The target is an Archease domain-containing protein.

Target sequence: MTTWQTDLVKSLGVYKFHRGEILSYWVRPTTADVGIRAFGLNQNDLVSELTIGMQSILLDGDQDINSLTRKVARWEVSHPGDLDILVIKWLDEVLYRAEVHDEFLLECHPMIKDGIIEAQVSYVCKDDVQLEVEIKAVTSHEFAFKQVGTNEEIYSPWPEVPTFEGPGWYCDVVFDI

Starting minibinder sequence: MERLIRAFEIVARERRALRDIGTEIYSNGGGEFTQEVIDALFDALFAVSSVYRALEKELRKAQ

Predicted starting complex, target first:
Amino acid sequence: MTTWQTDLVKSLGVYKFHRGEILSYWVRPTTADVGIRAFGLNQNDLVSELTIGMQSILLDGDQDINSLTRKVARWEVSHPGDLDILVIKWLDEVLYRAEVHDEFLLECHPMIKDGIIEAQVSYVCKDDVQLEVEIKAVTSHEFAFKQVGTNEEIYSPWPEVPTFEGPGWYCDVVFDI
Amino acid sequence: MERLIRAFEIVARERRALRDIGTEIYSNGGGEFTQEVIDALFDALFAVSSVYRALEKELRKAQ
């Protein structure tokens, strides 16, 4: 397997989860969850793909965002001693920035070091984008942020998410929507 | 489809290269680079990333 197949696979996975169920699901006021499985070559790439995946769930996928005025900033979070909590805290910060500061992230370059995620981010005003979904919380339910060894395969229980062969990293996350 | 995949592969390599430079700057403190150069780097990275995501979206539609 080449790196090109891995990159195509992560794109397909995010798209399929974002598509939603049209004929065989029921919307409940409290139960409509959505998840992402993301892949990266390293931890930093994985946090980047995970973040973009979360934002793609929120965003109406048919709108043209290329004309919007973008700003660049540096955001950071800290949680020494637990990488899973650190990553969840980062996703919470991204949601908080949009909700409280009108800063809707579109791109990021995150870096994990010594219990800190520091990121250069590109964002737009939240009021300038059409949002399709609201995420109430990033949950720890079945959260995974794990290294994948050479020739190790991570199988998927979801038909739309492909099998991933290492070396690399993967993450599973569930959002409360 | 083959041309779209080829374009995506090229853009992915360029994006990787810019991300690696960005990581190197932060890992080593970036003291040799002016803030003007650092800002220009991330402007370029995010522009290439927009192309990467646009091609990714087109690949998803073709599947």

All structures and binding effects described here are computed predictions, and none comes from a laboratory measurement.

What does G22L do to predicted affinity for the target? In the starting design, our first baseline, G22 sits on the binder's first helix and only grazes target H109.

Result: It raises it. L22 rests against target H109, while binder Y26 trades its contacts with target Q120 for one with target K113, and binder T23 loses a backbone hydrogen bond to H109. Leucine probably fills space that glycine leaves empty, and it also favors a helix more than glycine does. G22L joins the baseline.

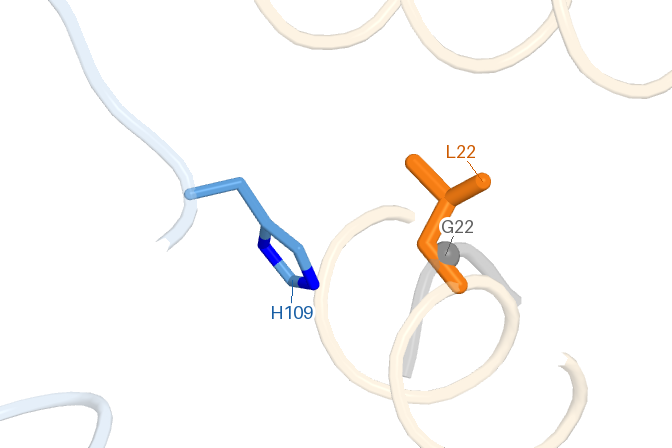
G22L beside target H109, with the old residue in gray, the new side chain in orange and the target in blue. Only one of the repeated predictions is pictured each time, with dashes for its possible hydrogen bonds; only those that persist from model to model count as bonds in the text.

Would swapping the baseline for the M1S variant improve predicted binding? M1, at the binder's loose N-terminus, has no lasting contact with the target.

Result: No, it's a lateral change. Serine finds no steady partner either, which likely explains why a small polar side chain serves as well as a long nonpolar one. The baseline stays.

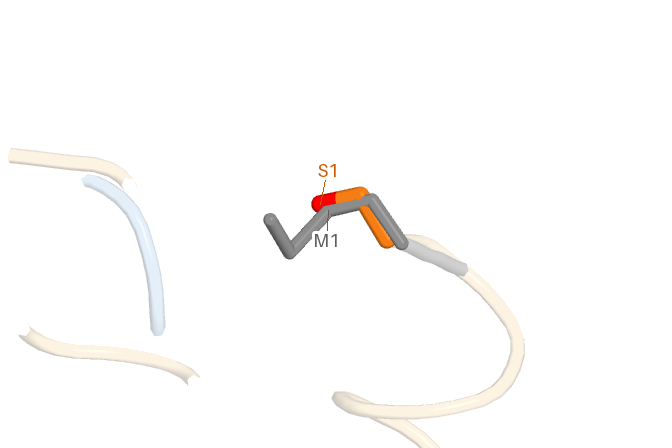
M1S on the binder, with no target residue near enough to draw.

A quick check on F8M: predicted gain, loss or wash? Binder F8, on the first helix, leans on I22 in a target loop.

Result: A wash. Methionine lies against the same isoleucine, suggesting that a flexible hydrophobic chain can stand in for the aromatic ring here. The baseline keeps F8.

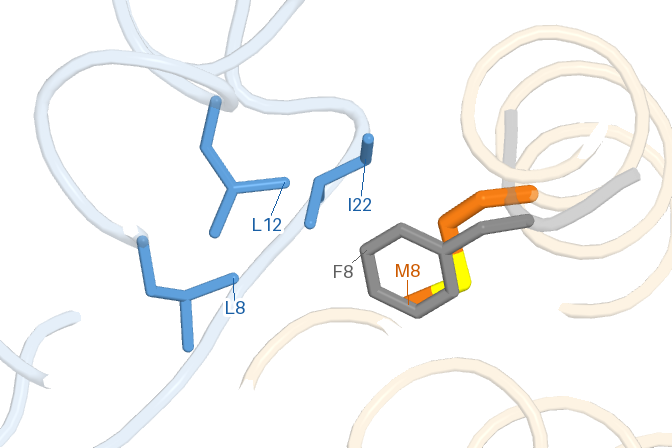
F8M with target L8, L12 and I22.

How does T23I affect modelled affinity? Binder T23, on the first helix, forms a hydrogen bond with H109 on a target strand.

Result: It leaves it about the same. Isoleucine has no hydroxyl and only brushes target N44 and M111. Binder R19, L22 and F42 stop packing against target H109, but binder S49 gains a hydrogen bond to it and binder R60 meets target Y25. These changes may offset one another, and T23 stays.

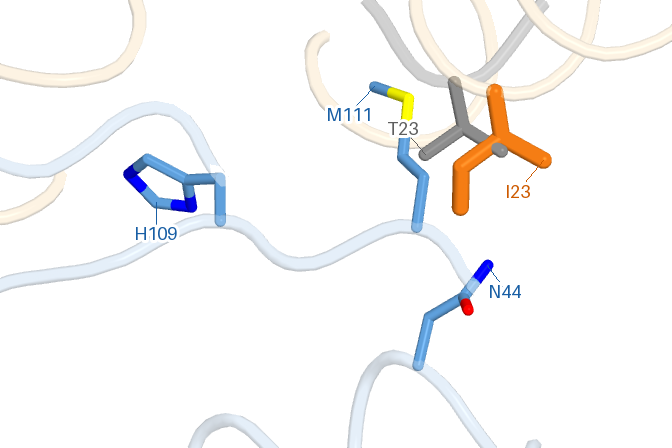
T23I with target N44, H109 and M111.

Would M1S+S50D be expected to bind better than the baseline? Binder M1 has no steady partner, while S50, on the second helix, forms a hydrogen bond with R70 in a target loop.

Result: Yes, a predicted improvement. S1 remains free of the target, and D50 makes a salt bridge with target R70. Because M1S alone makes no clear difference, the credit most likely belongs to S50D, whose negative charge complements the arginine. Both mutations enter the baseline.

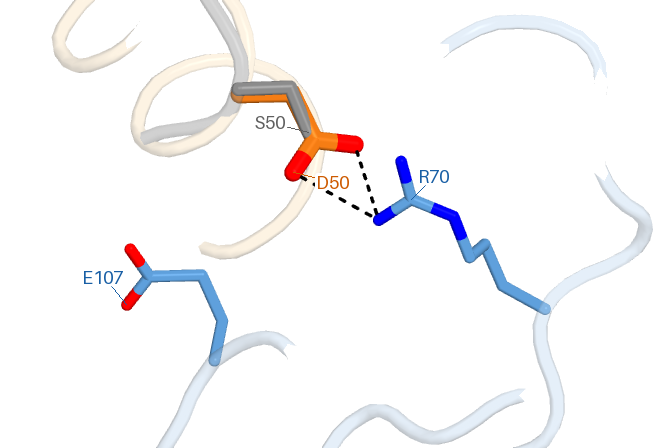
S50D with target R70 and E107.

Is Y52F+R53M a gain, a loss or a wash in the predictions? Both positions lie on the binder's second helix. Y52 hydrogen-bonds to the backbone of target L23, while R53 forms salt bridges with target E49 and E107 and lies against target I52.

Result: A large loss. The binder shifts, with F52 just grazing target I22 and M53 keeping only the I52 contact. New links from binder R15 to target E107 and from binder R19 to target S48 do not compensate. Removing a positive charge between two glutamates is a plausible cause, though the missing tyrosine hydroxyl may also matter. Neither mutation is kept.

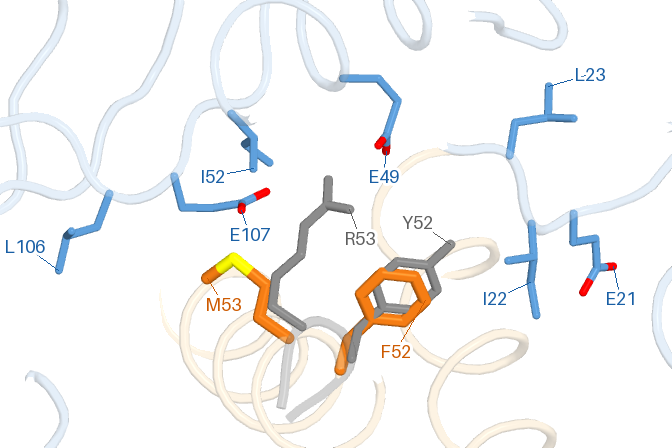
Y52F+R53M with target residues including I22, L23, E49, I52 and E107.

What does R13T+Y26Q do to computed affinity? On the binder's first helix, R13 makes only glancing contact with target E21, while Y26 lies across target M111 and E118 and hydrogen-bonds to the latter.

Result: It leaves it essentially alone. T13 has no steady partner, and Q26 keeps the M111 contact while hydrogen-bonding to target H109. Binder F8 and Y52 let go of target I22 and L23, respectively. Glutamine seems long and polar enough to cover part of the tyrosine's role, but the baseline is unchanged.

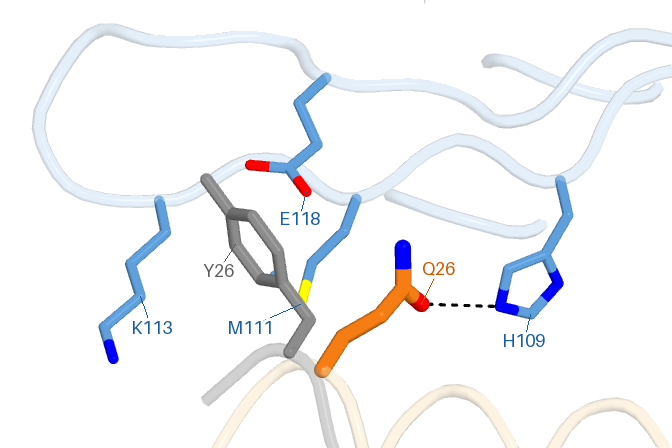
Y26Q with target H109, M111, K113 and E118.

Would replacing the baseline with F8L+R19M improve modelled binding? On the binder's first helix, F8 touches target I22, and R19 pairs with target D45 while resting against target H109.

Result: No, a severe setback. The prediction cannot place the binder reliably, so there are no new contacts to read. Position 8 tolerates methionine, which casts suspicion on the lost charge at position 19, but leucine is shaped differently and F8L could contribute. Both mutations are dropped.

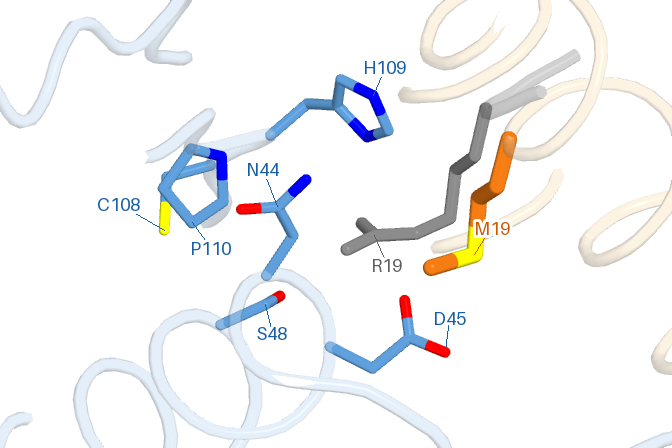
R19M with target residues including D45, S48 and H109.

Now R15V+R16N: predicted gain, loss or wash? These neighboring arginines on the binder's first helix form salt bridges with an acidic target helix, R15 with E49 and R16 with D45.

Result: A heavy loss. No dependable bound arrangement emerges. Neither valine nor asparagine carries a charge, and both favor helices less than arginine, so weaker attraction and a less stable helix are each possible. The two mutations cannot be judged separately, and the baseline stands.

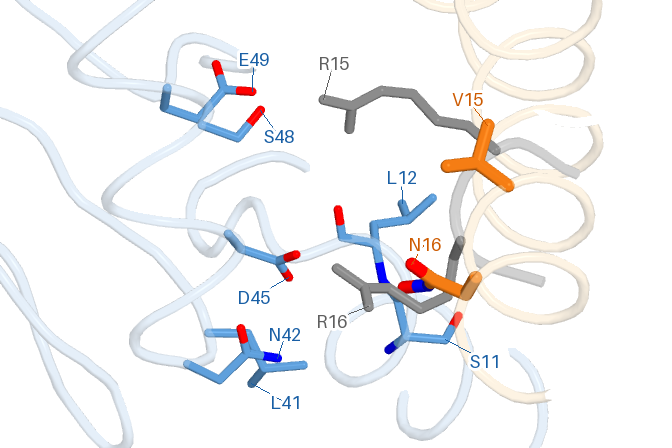
R15V+R16N with target residues including N42, D45 and E49.

What happens to predicted affinity with I5L+R53L? Binder I5, early in the first helix, lightly touches target L12, while binder R53 bridges target E49 and E107 and contacts target I52.

Result: It falls sharply. The binder's position becomes uncertain. Exchanging isoleucine for leucine at a light contact looks mild, so the missing arginine salt bridges are the likelier explanation, in keeping with the variant containing R53M. Neither mutation is carried forward.

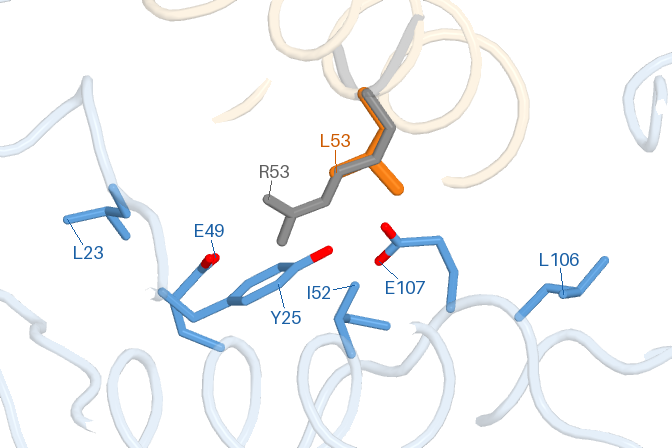
R53L laid onto the baseline's pose, with target residues including E49, I52 and E107.

Would F46L+R60Y improve on the baseline's predicted binding? On the binder's second helix, F46 covers a patch of target strands formed by V72, E107, C108, Q120, V121 and S122. Farther along, binder R60 hydrogen-bonds to target S24 and the backbone of target Y25.

Result: No, a major setback. The binder moves, L46 reaches only target E107 and S122, and Y60 lies against target E21. Hydrogen bonds from binder Y52 to target L23 and from binder E56 to target S24 also disappear. Leucine may be too small to replace the broad ring, although the lost R60 bonds could matter too. The baseline stays.

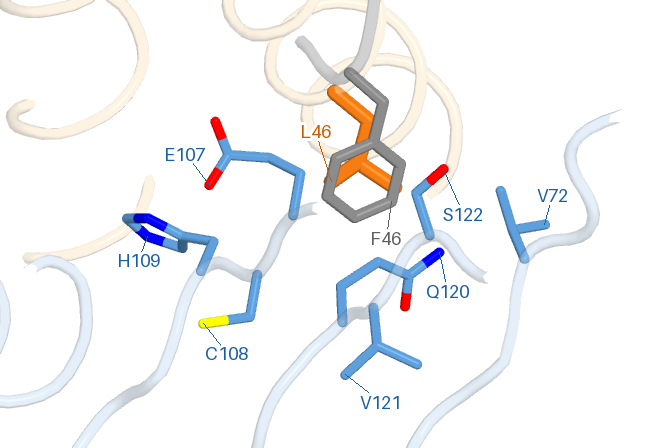
F46L with target V72, E107, C108, H109, Q120, V121 and S122.

Does E9Q+R16Q come out as a computed gain, loss or wash? On the first helix, binder E9 has no steady partner in this baseline, and binder R16 pairs with target D45.

Result: A loss. In a shifted pose, Q9 skims target L12 and Q16 rests on target Y15. Binder R15 also loses its salt bridge to target E49, and binder Y52 its bond to target L23. Neutral glutamine cannot reproduce the charge pairing with D45, which may explain the decline, though E9Q is not ruled out. Both are set aside.

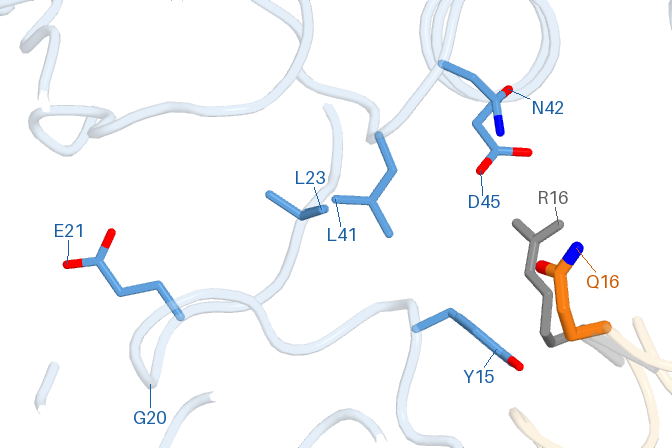
R16Q with target residues including Y15, N42 and D45.

What does I5H+R53V do to expected affinity? Again, binder I5 only brushes target L12, whereas binder R53 engages target E49, E107 and I52.

Result: It reduces it greatly. The model finds no convincing placement, and the baseline holds. Short, uncharged valine cannot bridge the glutamates. Methionine, leucine and valine at position 53 all accompany large predicted losses, which points toward a need for the arginine, even though each comes with a second mutation.

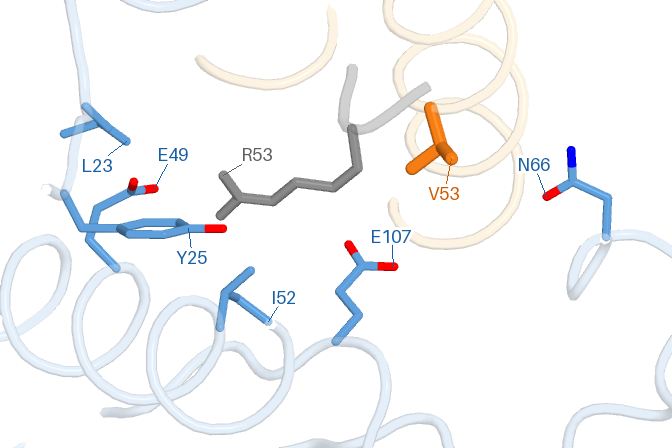
R53V with target residues including Y25, E49, I52 and E107.

Would trading the baseline for I5M+Q63H improve predicted binding? Binder I5 has its faint contact with target L12, and Q63, at the binder's C-terminus, has no lasting partner.

Result: No, it's a sideways step. M5 settles against target S11, H63 grazes target W4, and binder R16 gains a hydrogen bond to the backbone of target G20. The added contacts bring no clear benefit, perhaps because they are peripheral. Neither mutation is kept.

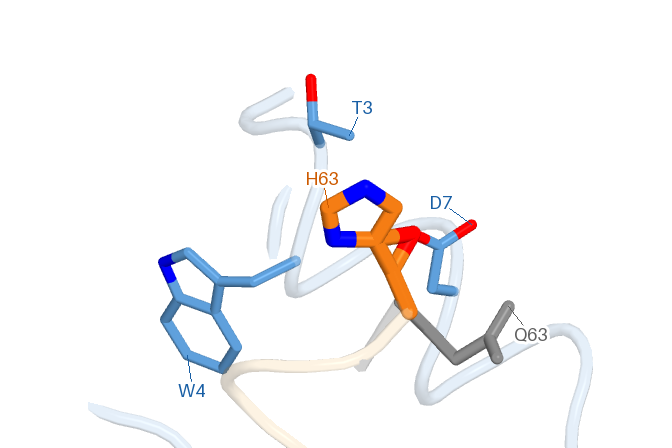
Q63H with target T3, W4 and D7.

A quick check on F46M+K57E: modelled gain, loss or wash? On the second helix, binder F46 covers the target strand patch around V72 and V121, and binder K57 hydrogen-bonds to the backbone of target G61.

Result: A large loss. M46 retains only target S122, and E57 has no steady contact. Binder L22, T23 and F42 all lose hold of target H109. Methionine probably cannot match the ring's flat surface, and glutamate cannot donate a hydrogen bond as lysine does. Either could be responsible, and the baseline keeps both original residues.

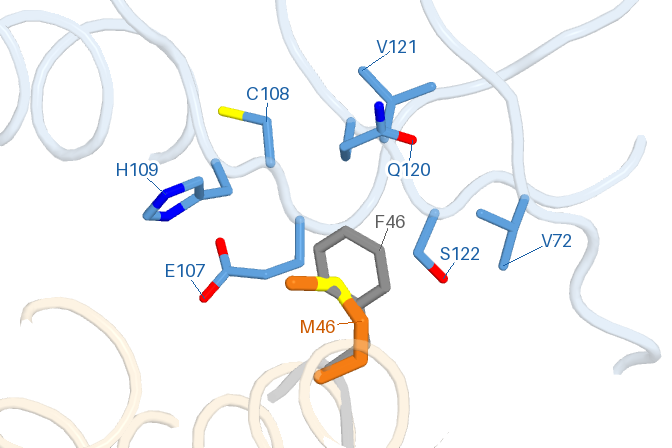
F46M with target residues including V72, H109, V121 and S122.

How does E56N+Q63Y change predicted affinity? Binder E56, on the second helix, hydrogen-bonds to S24 in a target loop, while binder Q63 remains unengaged.

Result: It leaves it much as it is. N56 preserves the bond to S24, Y63 finds no steady partner, and binder R60 adds contact with target W26. That hydrogen bond apparently does not need a negative charge. The baseline is retained.

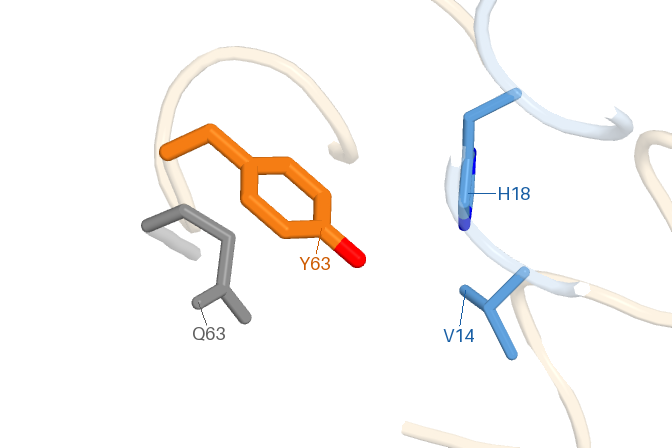
Q63Y with target V14 and H18, the baseline binder laid onto the variant's pose.

Would swapping the baseline for E56I+R60K improve computed binding? Both residues, near the end of the binder's second helix, hydrogen-bond to target S24, and R60 also bonds to the backbone of target Y25.

Result: Yes, an improvement. I56 sits against target I22, while K60 preserves the arginine's hydrogen bonds and contacts target W26. The pose shifts, bringing binder I5 and F8 onto target F17 and letting binder E9 hydrogen-bond to target H18. In exchange, binder F8 leaves target I22, R15 releases target E49, and Y52 releases target L23. Better hydrophobic packing may outweigh those losses, but neither mutation can be credited alone. Both join the baseline.

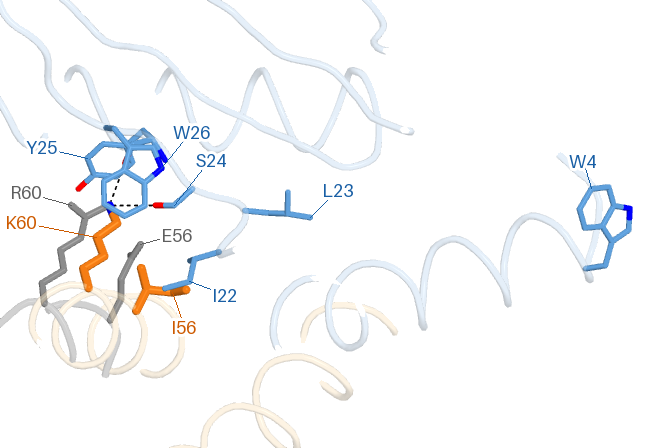
E56I+R60K with target residues including I22, S24, Y25 and W26.

The best design overall carries M1S+G22L+S50D+E56I+R60K and is predicted to bind far better than the start, with a confidently modelled interface.

Final sequence: SERLIRAFEIVARERRALRDILTEIYSNGGGEFTQEVIDALFDALFAVSDVYRALIKELKKAQ

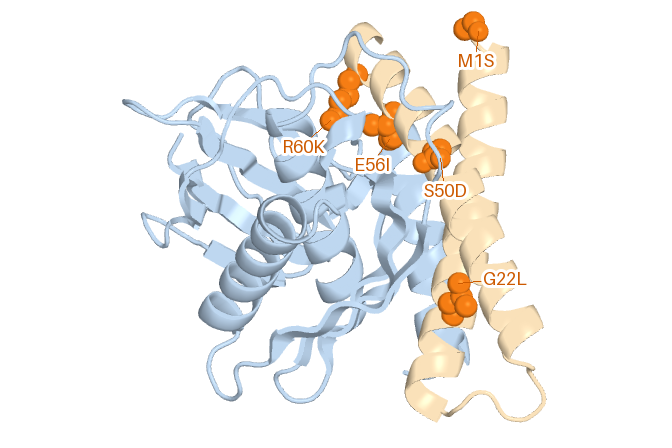
The final complex, with the target in pale blue, the binder in pale orange and side chains that differ from the start as orange spheres.

For this target, the predictions favor matched charges around a well-covered strand surface. They favor arginines at binder positions 16 and 19 facing target D45, an arginine at 53 between target E49 and E107, and an aspartate at 50 facing target R70. Against the strands, they favor phenylalanine at binder position 46 and leucine at 22, which joins binder T23, F42 and L45 around target H109. Along the target stretch from I22 to W26, they favor hydrophobic isoleucine at binder position 56 together with lysine at 60.

Binder positions 1 and 63 appear permissive, and some substitutions at 5, 8, 13, 23 and 26 make little predicted difference. The predictions argue against neutralizing binder R16, R19 or R53, replacing F46 with a smaller nonaromatic side chain, or reversing the charge at K57. These warnings all rest on paired mutations, and they are firmest for R53, R16 and F46, where different replacements repeatedly accompany weaker predicted binding.